The starting design was a 65-residue minibinder directed at an RNA polymerase sigma-70 factor from Rhodospirillales, whose sequence here may represent a single domain. All structures and binding effects described here were computed, and none is an experimental result.

Target sequence: MQSGTPETDAALLRRIKAGDAAATALLVDQYLDRIVSYAFRMLSDRAEAEDVAQDTFIRLWRNLDKWRAEAPLIHWLHRVAYNLCIDRLRKKKPVSLEVTGEPADPFQNPAAALLGVELSEAVRAAIEELPDRQRAAIVFVHQEGMGNIETAAIMEISVEAVESLLSRGRRALRKSLAALRPELEGEI

Starting binder sequence: MFEDLSKEQRKIILRGQALVQLKLARNRGGSEEEFREVIEEYIKIGEKFPGFSPEEPYEVFKPFI

Co-folded model of the target and the binder:
């Protein structure tokens, strides 16, 4: 099975519209985990990430007639999941998200002698502290492996805006993680 | 809201969400009882809609059980 193309996605969706349970199972098996992973990286909460994934797929089932085979289905799913994540993050923050400035330093574990788990936790915590749109761009590009053009299409912003979000996000991450490096060089 | 949906659309949504729930349960290392609970809830919801077939859940869920 050649998966993940607009053509193969369209074929699956036609079968689902016709009531084909096997096609429904194949689509869920193919895409659910990626959406859960994305939502988890945005929300840092497994239960909320699963709720976002459930809501994303409800939107898919309700809109089978409206999807167009212009891009891989995963792009549409990510757009829905992204918007749901942003909505949830805004409800947790009563003030403007984009004006808060630099992220707080979320983590203090050493990085350089790097126990893989501790570095992964430090990186995750640093990403969690990014402003929401910077975090989304970083996750799409560096965690999901998307290009800037794909990310711009999903977030419905210009490529230049994605580049700006990435520049600011990378700078904030470098600053947060650099605090861990001096503590490791002499004592390891 | 469900009044705006055809019987076929309702079945598609119910089937899709049941499969999503089963895969999430499998990802958590779900027990046989957790899988049964998902199937029972799907049947319980489906029985509220005329024309729903109780046999469909077992056929739909075989790949996940």
């Amino acid at each position: 099975m050649q998966s993940g193309t607009p053509e193969t996605d369209a074929a699956l969706l036609r079968r689902i519209k016709a009531g084909d349970a096997a096609a429904t199972a194949l689509l869920v098996d193919q895409y659910l985990d990626r959406i859960v992973s994305y939502a988890f990286r945005m929300l840092s909460d497994r239960a909320e990430a699963e709720d976002v994934a459930q809501d994303t797929f409800i939107r898919l089932w309700r809109n089978l007639d409206k999807w167009r085979a212009e891009a891989p289905l995963i792009h549409w799913l990510h757009r829905v999941a992204y918007n749901l994540c942003i909505d949830r993050l805004r409800k947790k923050k009563p003030v403007s998200l984009e004006v808060t400035g630099e992220p707080a330093d979320p983590f203090q574990n050493p990085a350089a002698a790097l126990l893989g788990v501790e570095l992964s936790e430090a990186v995750r915590a640093a990403i969690e502290e990014l402003p929401d749109r910077q975090r989304a761009a970083i996750v799409f590009v560096h965690q999901e492996g998307m290009g800037n053009i794909e990310t711009a299409a999903i977030m419905e912003i210009s490529v230049e805006a994605v580049e700006s979000l990435l520049s600011r996000g990378r700078r904030a991450l470098r600053k947060s993680l650099a605090a861990l490096r001096p503590e490791l060089e002499g004592e390891i | 809201m469900f009044e705006d949906l055809s019987k076929e659309q309702r079945k598609i949504i119910l089937r899709g969400q049941a499969l999503v729930q089963l895969k999430l349960a499998r990802n958590r290392g779900g027990s046989e009882e957790e899988f049964r609970e998902v199937i029972e809830e799907y049947i319980k919801i489906g029985e509220k809609f005329p024309g729903f077939s109780p046999e469909e859940p077992y056929e739909v869920f075989k790949p996940f059980i």

The binder laid its first helix across a largely helical surface of the target. At one end, binder Ile12, Ile13, Arg15 and Gln17 met the region around target Ile16, Ala21 and Trp61. In the middle, binder Leu19, Val20 and Leu24 covered a mostly hydrophobic patch that included target Val28, Leu32 and Phe57. At the far end, binder Lys23, Asn27 and Arg28 engaged target Asp29, Asp33 and Glu50. Val60 and Phe64 of the binder's third helix rested against target Ala21 and Ala25.

Each round made substitutions in the template, the best design up to that point, and was judged against it.

## Round 1: L5V/R28F

Binder Leu5, in the N-terminal loop, grazed target Arg62, while Arg28 in the first helix formed a salt bridge with target Glu50. The L5V/R28F variant scored below the template and was discarded. Val5 kept the faint contact, and Phe28 lay against target Val36 and Arg46. The new nonpolar packing probably did not make up for the lost charge pair.

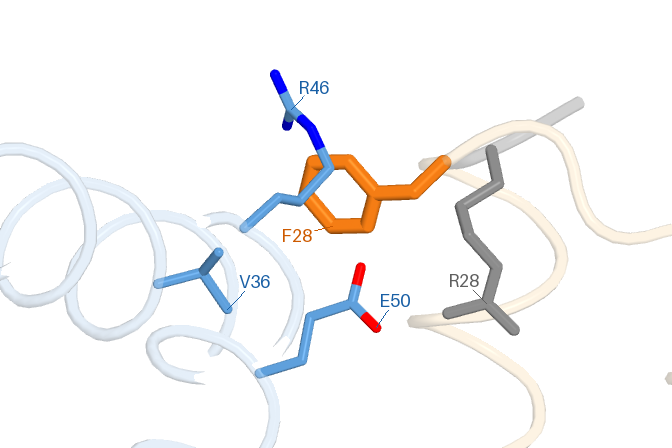
R28F near target Val36, Arg46 and Glu50, with the old side chain in gray, the new one in orange and target residues in blue. In every panel, a dashed line is a polar contact in that particular model; the text follows the consensus of the predictions, so the two can differ.

## Round 2: I13F/P63Q

Binder Ile13 sat against target Trp61 and Arg62, and Pro63 in the third helix had no lasting target contact. With I13F/P63Q, predicted affinity increased, and this variant became the template. Phe13 also reached target Ile58, and Gln63 brushed target Ala21 and Ala22, although binder Gln17 lost its hydrogen bond to the backbone of target Gln54. The larger ring may have covered the surface better, but either substitution could have produced the gain.

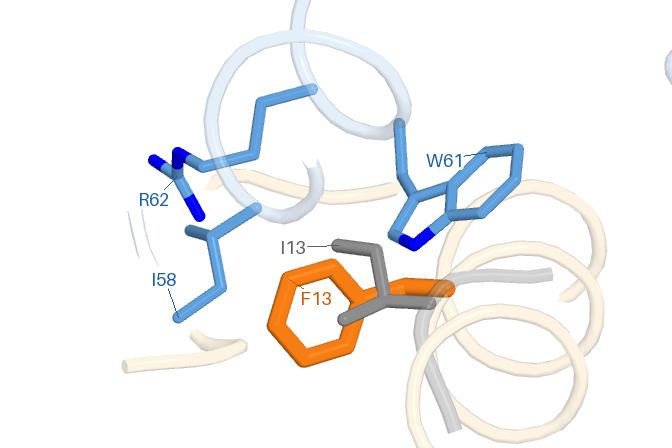
I13F beside target Ile58, Trp61 and Arg62.

## Round 3: L19K/V20E

Binder Leu19 contacted target Thr24 and Ala25, and Val20 nestled among target Val28, Leu32, Gln54 and Phe57. L19K/V20E was far less likely to bind, by the model, and was dropped. The variant could not be placed reliably on the target, so no new contacts could be assigned. Burying charged groups against a hydrophobic patch means stripping away their water, a cost that plausibly explained the result.

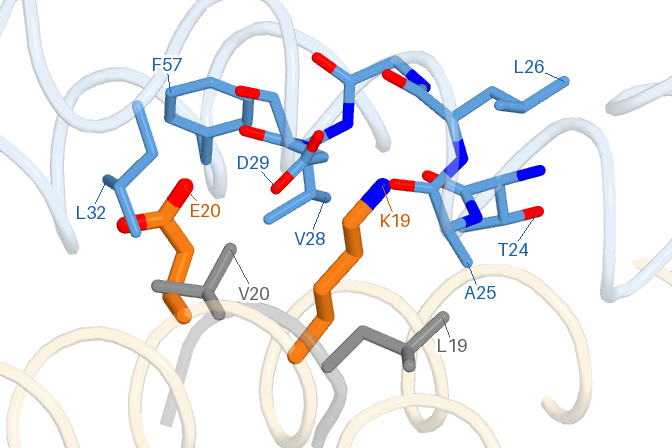
L19K/V20E laid onto the earlier design's pose, with target residues including Thr24, Ala25, Val28, Leu32 and Phe57.

## Round 4: R15K/G16E

Binder Arg15 hydrogen-bonded to the backbone of target Gly19 and leaned on target Ala21 and Thr24. Its neighbor Gly16 lightly touched target Thr24, Val28 and Trp61. R15K/G16E came out far behind in the prediction and was not kept.

Lys15 retained the hydrogen bond but lost Thr24. Glu16 pressed against target Ile16, Thr24 and Trp61 and hydrogen-bonded to Thr24. Meanwhile, binder Phe13 lost target Arg62, binder Gln17 lost its bond to the Ile58 backbone, and binder Leu19 lost Ala25. These scattered losses suggested that a side chain at position 16 displaced the helix.

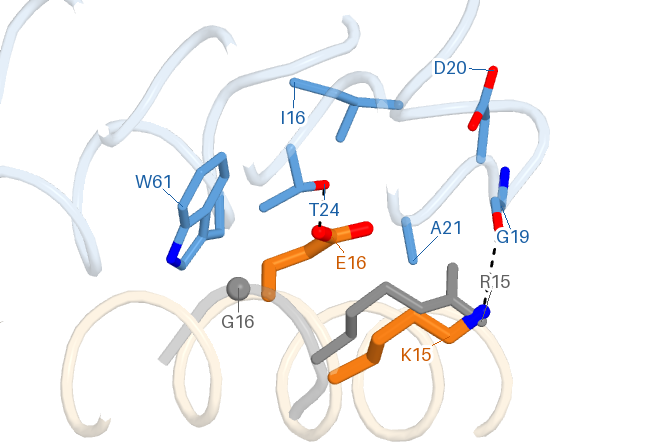
R15K/G16E with target Ile16, Gly19, Ala21, Thr24 and Trp61.

## Round 5: M1F/Q17M

The backbone of binder Met1 hydrogen-bonded to target Arg62. Binder Gln17 lay against target Ile58 and Trp61, hydrogen-bonding to Trp61 and to the Ile58 backbone. M1F/Q17M was predicted to destabilize the complex, so the template stood.

Met17 fitted against target Gln54, Ile58 and Trp61 without hydrogen bonds. Phe1 only skimmed Arg62, and the salt bridge from binder Asp4 to that arginine disappeared. Lost polar contacts at either site could have been responsible.

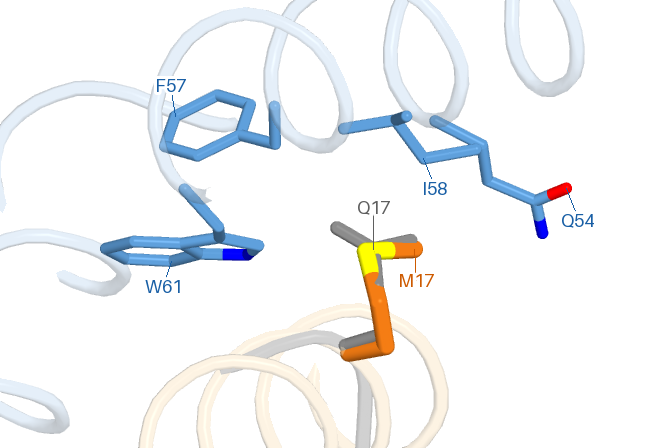
Q17M among target Gln54, Phe57, Ile58 and Trp61.

## Round 6: D4S/Q17G

D4S/Q17G replaced binder Asp4, the salt-bridge partner of target Arg62, and Gln17, the hydrogen-bond partner of target Ile58 and Trp61. Predicted affinity decreased, and neither substitution was retained.

Ser4 made no steady contact, and Gly17 had only a slight one with Trp61. Binder Met1 traded its hydrogen bond to Arg62 for packing, and binder Phe13 lost Trp61. As in the previous round, Gln17 and the Asp4 salt bridge were lost together, leaving their separate contributions unresolved. Glycine may also have weakened the helix.

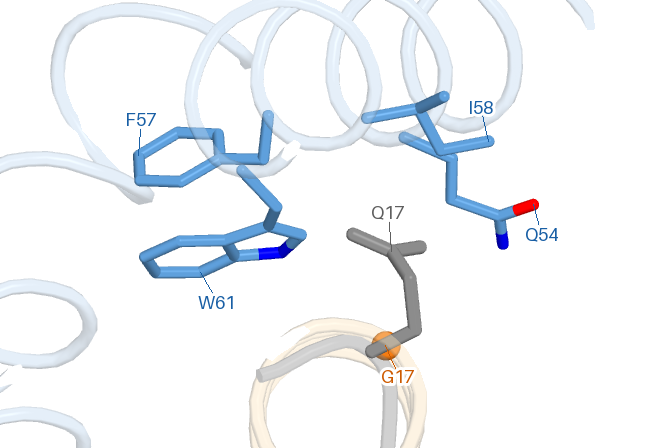
Q17G with target Gln54, Phe57, Ile58 and Trp61.

## Round 7: F13I/L19A

Binder Phe13 spanned target Ile58, Trp61 and Arg62, and Leu19 rested on target Thr24 and Ala25. F13I/L19A scored about level with the template, which stayed in place.

Ile13 no longer reached Ile58, and Ala19 contacted target Val28 instead of the leucine's partners. Binder Ile12, Glu56 and Val60 gained contacts with target Leu64, Ala21 and Ala22, respectively. The polar links from binder Met1 and Asp4 to Arg62 were lost, as was that from binder Gln17 to the Ile58 backbone. Gains and losses apparently balanced, suggesting that neither the ring at 13 nor the leucine at 19 was indispensable.

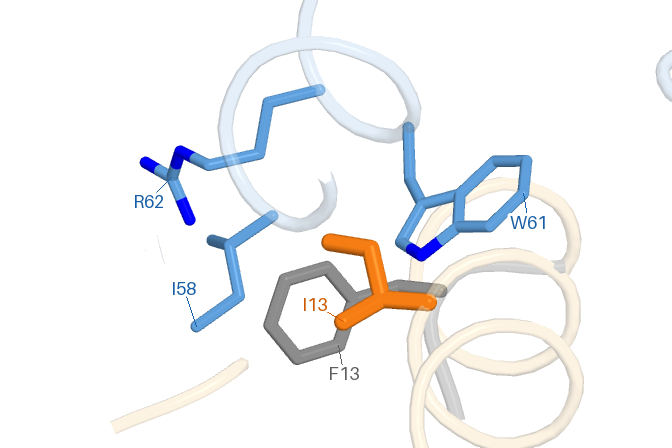
F13I beside target Ile58, Trp61 and Arg62.

## Round 8: Q21I/K23I

Binder Gln21 had marginal contact with target Gln54. Lys23 stretched across target Val28, Asp29 and Leu32 and formed salt bridges with Asp29 and Asp33. Q21I/K23I came out behind in the prediction and was set aside.

Ile21 remained marginal, and Ile23 kept Val28 and Leu32 but lost both aspartates. The backbone hydrogen bond of binder Gln17 moved from target Ile58 to Gln54. Lysine likely suited this site because it combined a nonpolar stem with a positive tip, and isoleucine could replace only the stem.

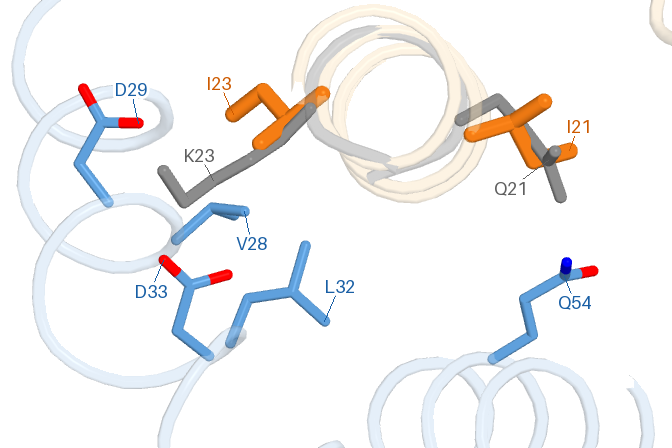
Q21I/K23I with target Val28, Asp29, Leu32, Asp33 and Gln54.

## Round 9: M1S/F2I

At the binder's N-terminus, Met1 hydrogen-bonded through its backbone to target Arg62, and Phe2 had no persistent target contact. M1S/F2I was predicted to stabilize the complex and was adopted as the template. Ser1 preserved the backbone bond, and Ile2 just reached Arg62. So small a change in contacts did not explain the improvement.

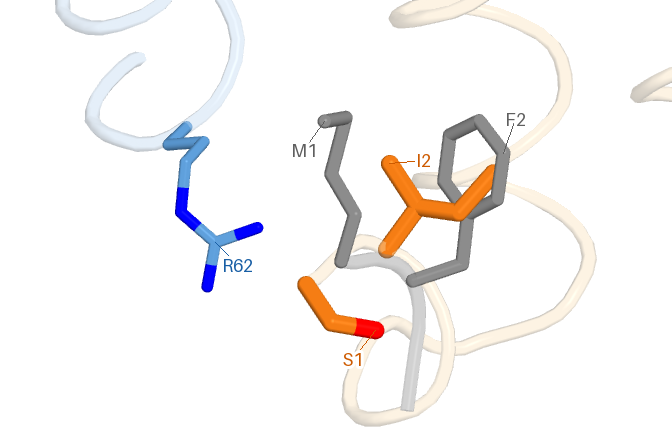
M1S/F2I near target Arg62.

## Round 10: F13Y/V60M

Binder Phe13 lay on target Ile58, Trp61 and Arg62, while Val60 by now made no steady target contact. The F13Y/V60M variant scored above the template and replaced it. Tyr13 had the same partners as phenylalanine, and Met60 remained off the interface. The contacts offered no explanation, and the gain could not be assigned to either substitution.

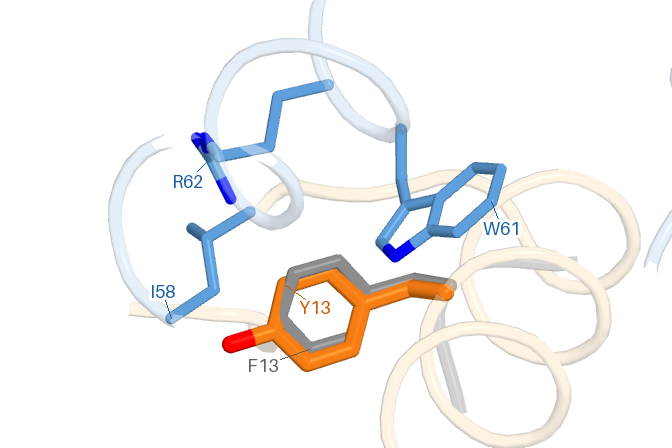
F13Y against target Ile58, Trp61 and Arg62.

## Round 11: I12Q/G16F

Binder Ile12 contacted target Ile16, Lys17 and Leu64, and Gly16 lay close to target Thr24, Val28 and Trp61. With I12Q/G16F, predicted affinity decreased sharply, and the variant was rejected.

Gln12 only brushed target Gly19 and Trp61. Phe16 met target Thr24, Phe57, Ile58 and Trp61, but binder Ser1, Asp4 and Leu5 all lost Arg62. As with glutamate in round 4, a larger residue at 16 made local contacts while others were lost, consistent with crowding. The loss of hydrophobic packing at position 12 may have added to the cost.

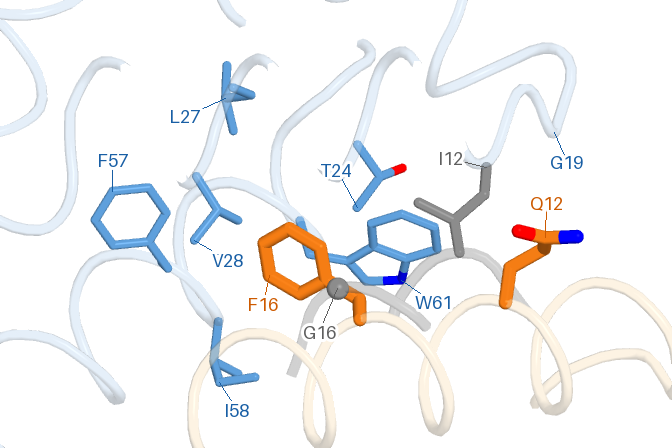
I12Q/G16F with target residues including Gly19, Thr24, Phe57, Ile58 and Trp61.

## Round 12: R15K/R28L

Binder Arg15 engaged the backbone of target Gly19 along with Ala21 and Thr24, and Arg28 lay against target Glu50 in a salt bridge. R15K/R28L was less likely to bind, by the model, and was not carried forward.

Lys15 again kept the hydrogen bond and lost Thr24, while Leu28 scarcely reached target Arg46 and Glu50. Together with round 1, this suggested that the charge pair mattered. The setback was smaller than in round 4, which also included R15K, pointing to G16E as a major cause there.

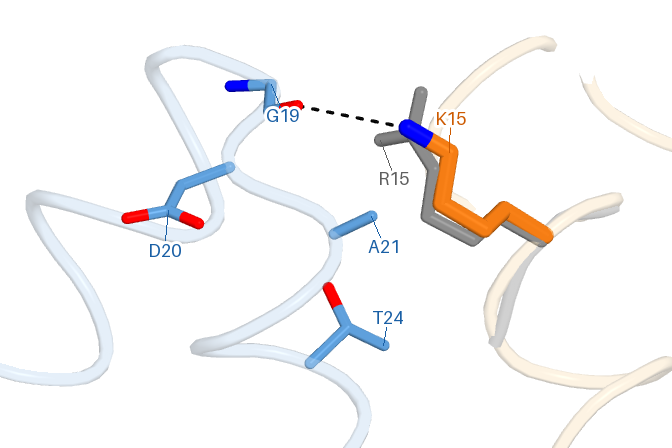
R15K near target Gly19, Asp20, Ala21 and Thr24.

## Round 13: L5E/R15P

Binder Leu5 rested against target Arg62, and Arg15 contacted target Gly19, Ala21 and Thr24. L5E/R15P scored below the template, which was retained.

Neither new residue held a target contact. Binder Ser1 and Asp4 lost their links to Arg62, and binder Ile12 lost target Ile16, although binder Leu19 and Met60 gained target Val28 and Ala21, respectively. Proline removed the arginine's hydrogen bond and may have distorted the helix, while glutamate failed to pair with Arg62 despite its opposite charge.

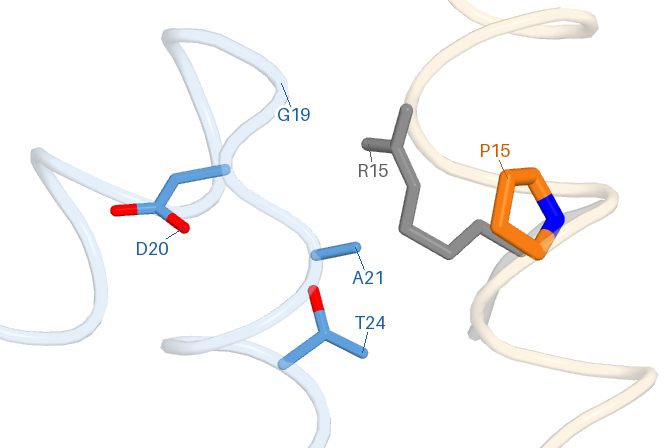
R15P near target Gly19, Asp20, Ala21 and Thr24.

## Round 14: I12V/F61L

Binder Ile12 touched target Ile16, Lys17 and Leu64, whereas Phe61 in the third helix had no regular target contact. I12V/F61L left predicted affinity essentially unchanged and did not displace the template. Val12 kept only Ile16, and Leu61 stayed clear of the target. A smaller hydrophobic residue therefore seemed adequate at position 12.

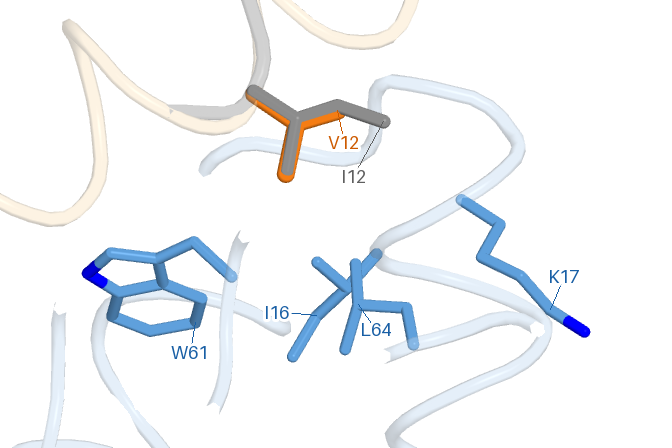
I12V with target Ile16, Lys17, Trp61 and Leu64.

## Round 15: L5F/N27P

Binder Leu5 lay against target Arg62, and Asn27, late in the first helix, hydrogen-bonded to target Asp33. L5F/N27P was predicted to destabilize the complex strongly and was discarded.

Phe5 still contacted Arg62, but binder Ser1 and Asp4 lost their polar links to it. Pro27 made no steady contact, and the salt bridge from binder Lys23 to Asp33 also vanished. Proline, which cannot donate a backbone hydrogen bond, may have disturbed the helix, although both ends of the interface suffered.

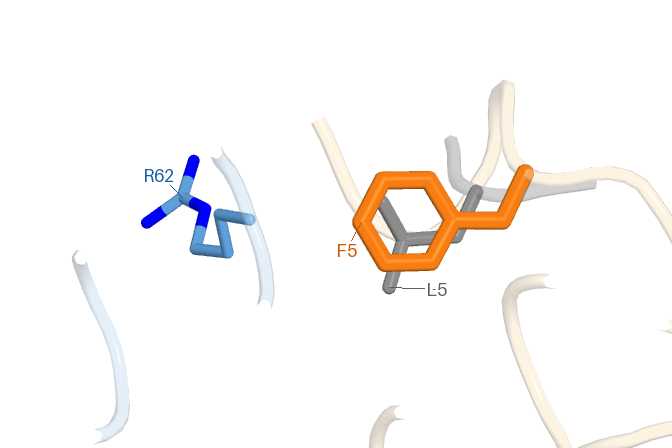
L5F beside target Arg62.

## The final design

The best design was the template from round 10, which differed from the start by M1S/F2I/I13Y/V60M/P63Q. It came out far ahead of the starting design in the prediction, and its interface was modelled with confidence.

Final binder sequence: SIEDLSKEQRKIYLRGQALVQLKLARNRGGSEEEFREVIEEYIKIGEKFPGFSPEEPYEMFKQFI

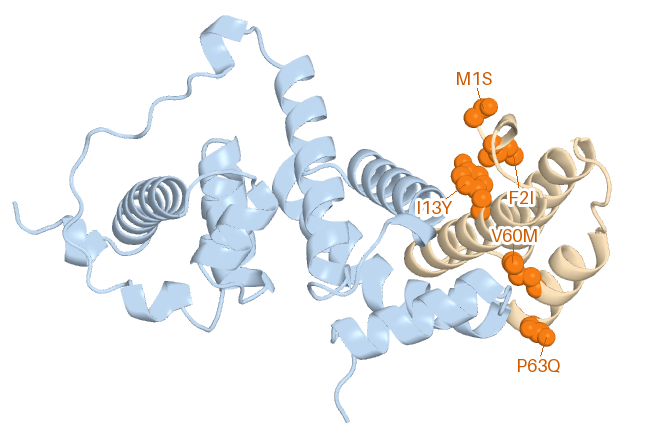
The final complex, with the target in pale blue, the binder in pale orange and side chains that differ from the start as orange spheres.

## What the predictions favored

Substitutions always came in pairs, so preferences at single positions remained inferences. The predictions favored an intact first helix with a hydrophobic center, where binder Val20 and Leu24 covered target Val28, Leu32 and Phe57, and with glycine at 16, where room appeared scarce. Binder position 12 suited isoleucine or valine against target Ile16, and position 19 tolerated alanine as well as leucine. An aromatic residue at 13, over target Ile58, Trp61 and Arg62, featured in two improvements without being shown to be essential.

Around this center, the predictions favored matched polar groups. Binder Lys23 and Arg28 supplied positive charge to target Asp29, Asp33 and Glu50, and binder Asn27 hydrogen-bonded to Asp33. Binder Arg15 bonded to the backbone of target Gly19, Gln17 to target Trp61 and Gln21 to target Gln54. The binder's N-terminal loop held target Arg62 through the Ser1 backbone, Asp4 and Leu5. The changes to avoid, by the model, were paired charges at 19 and 20, large side chains at 16, proline within the first helix, and nonpolar replacements at 17, 23 or 28.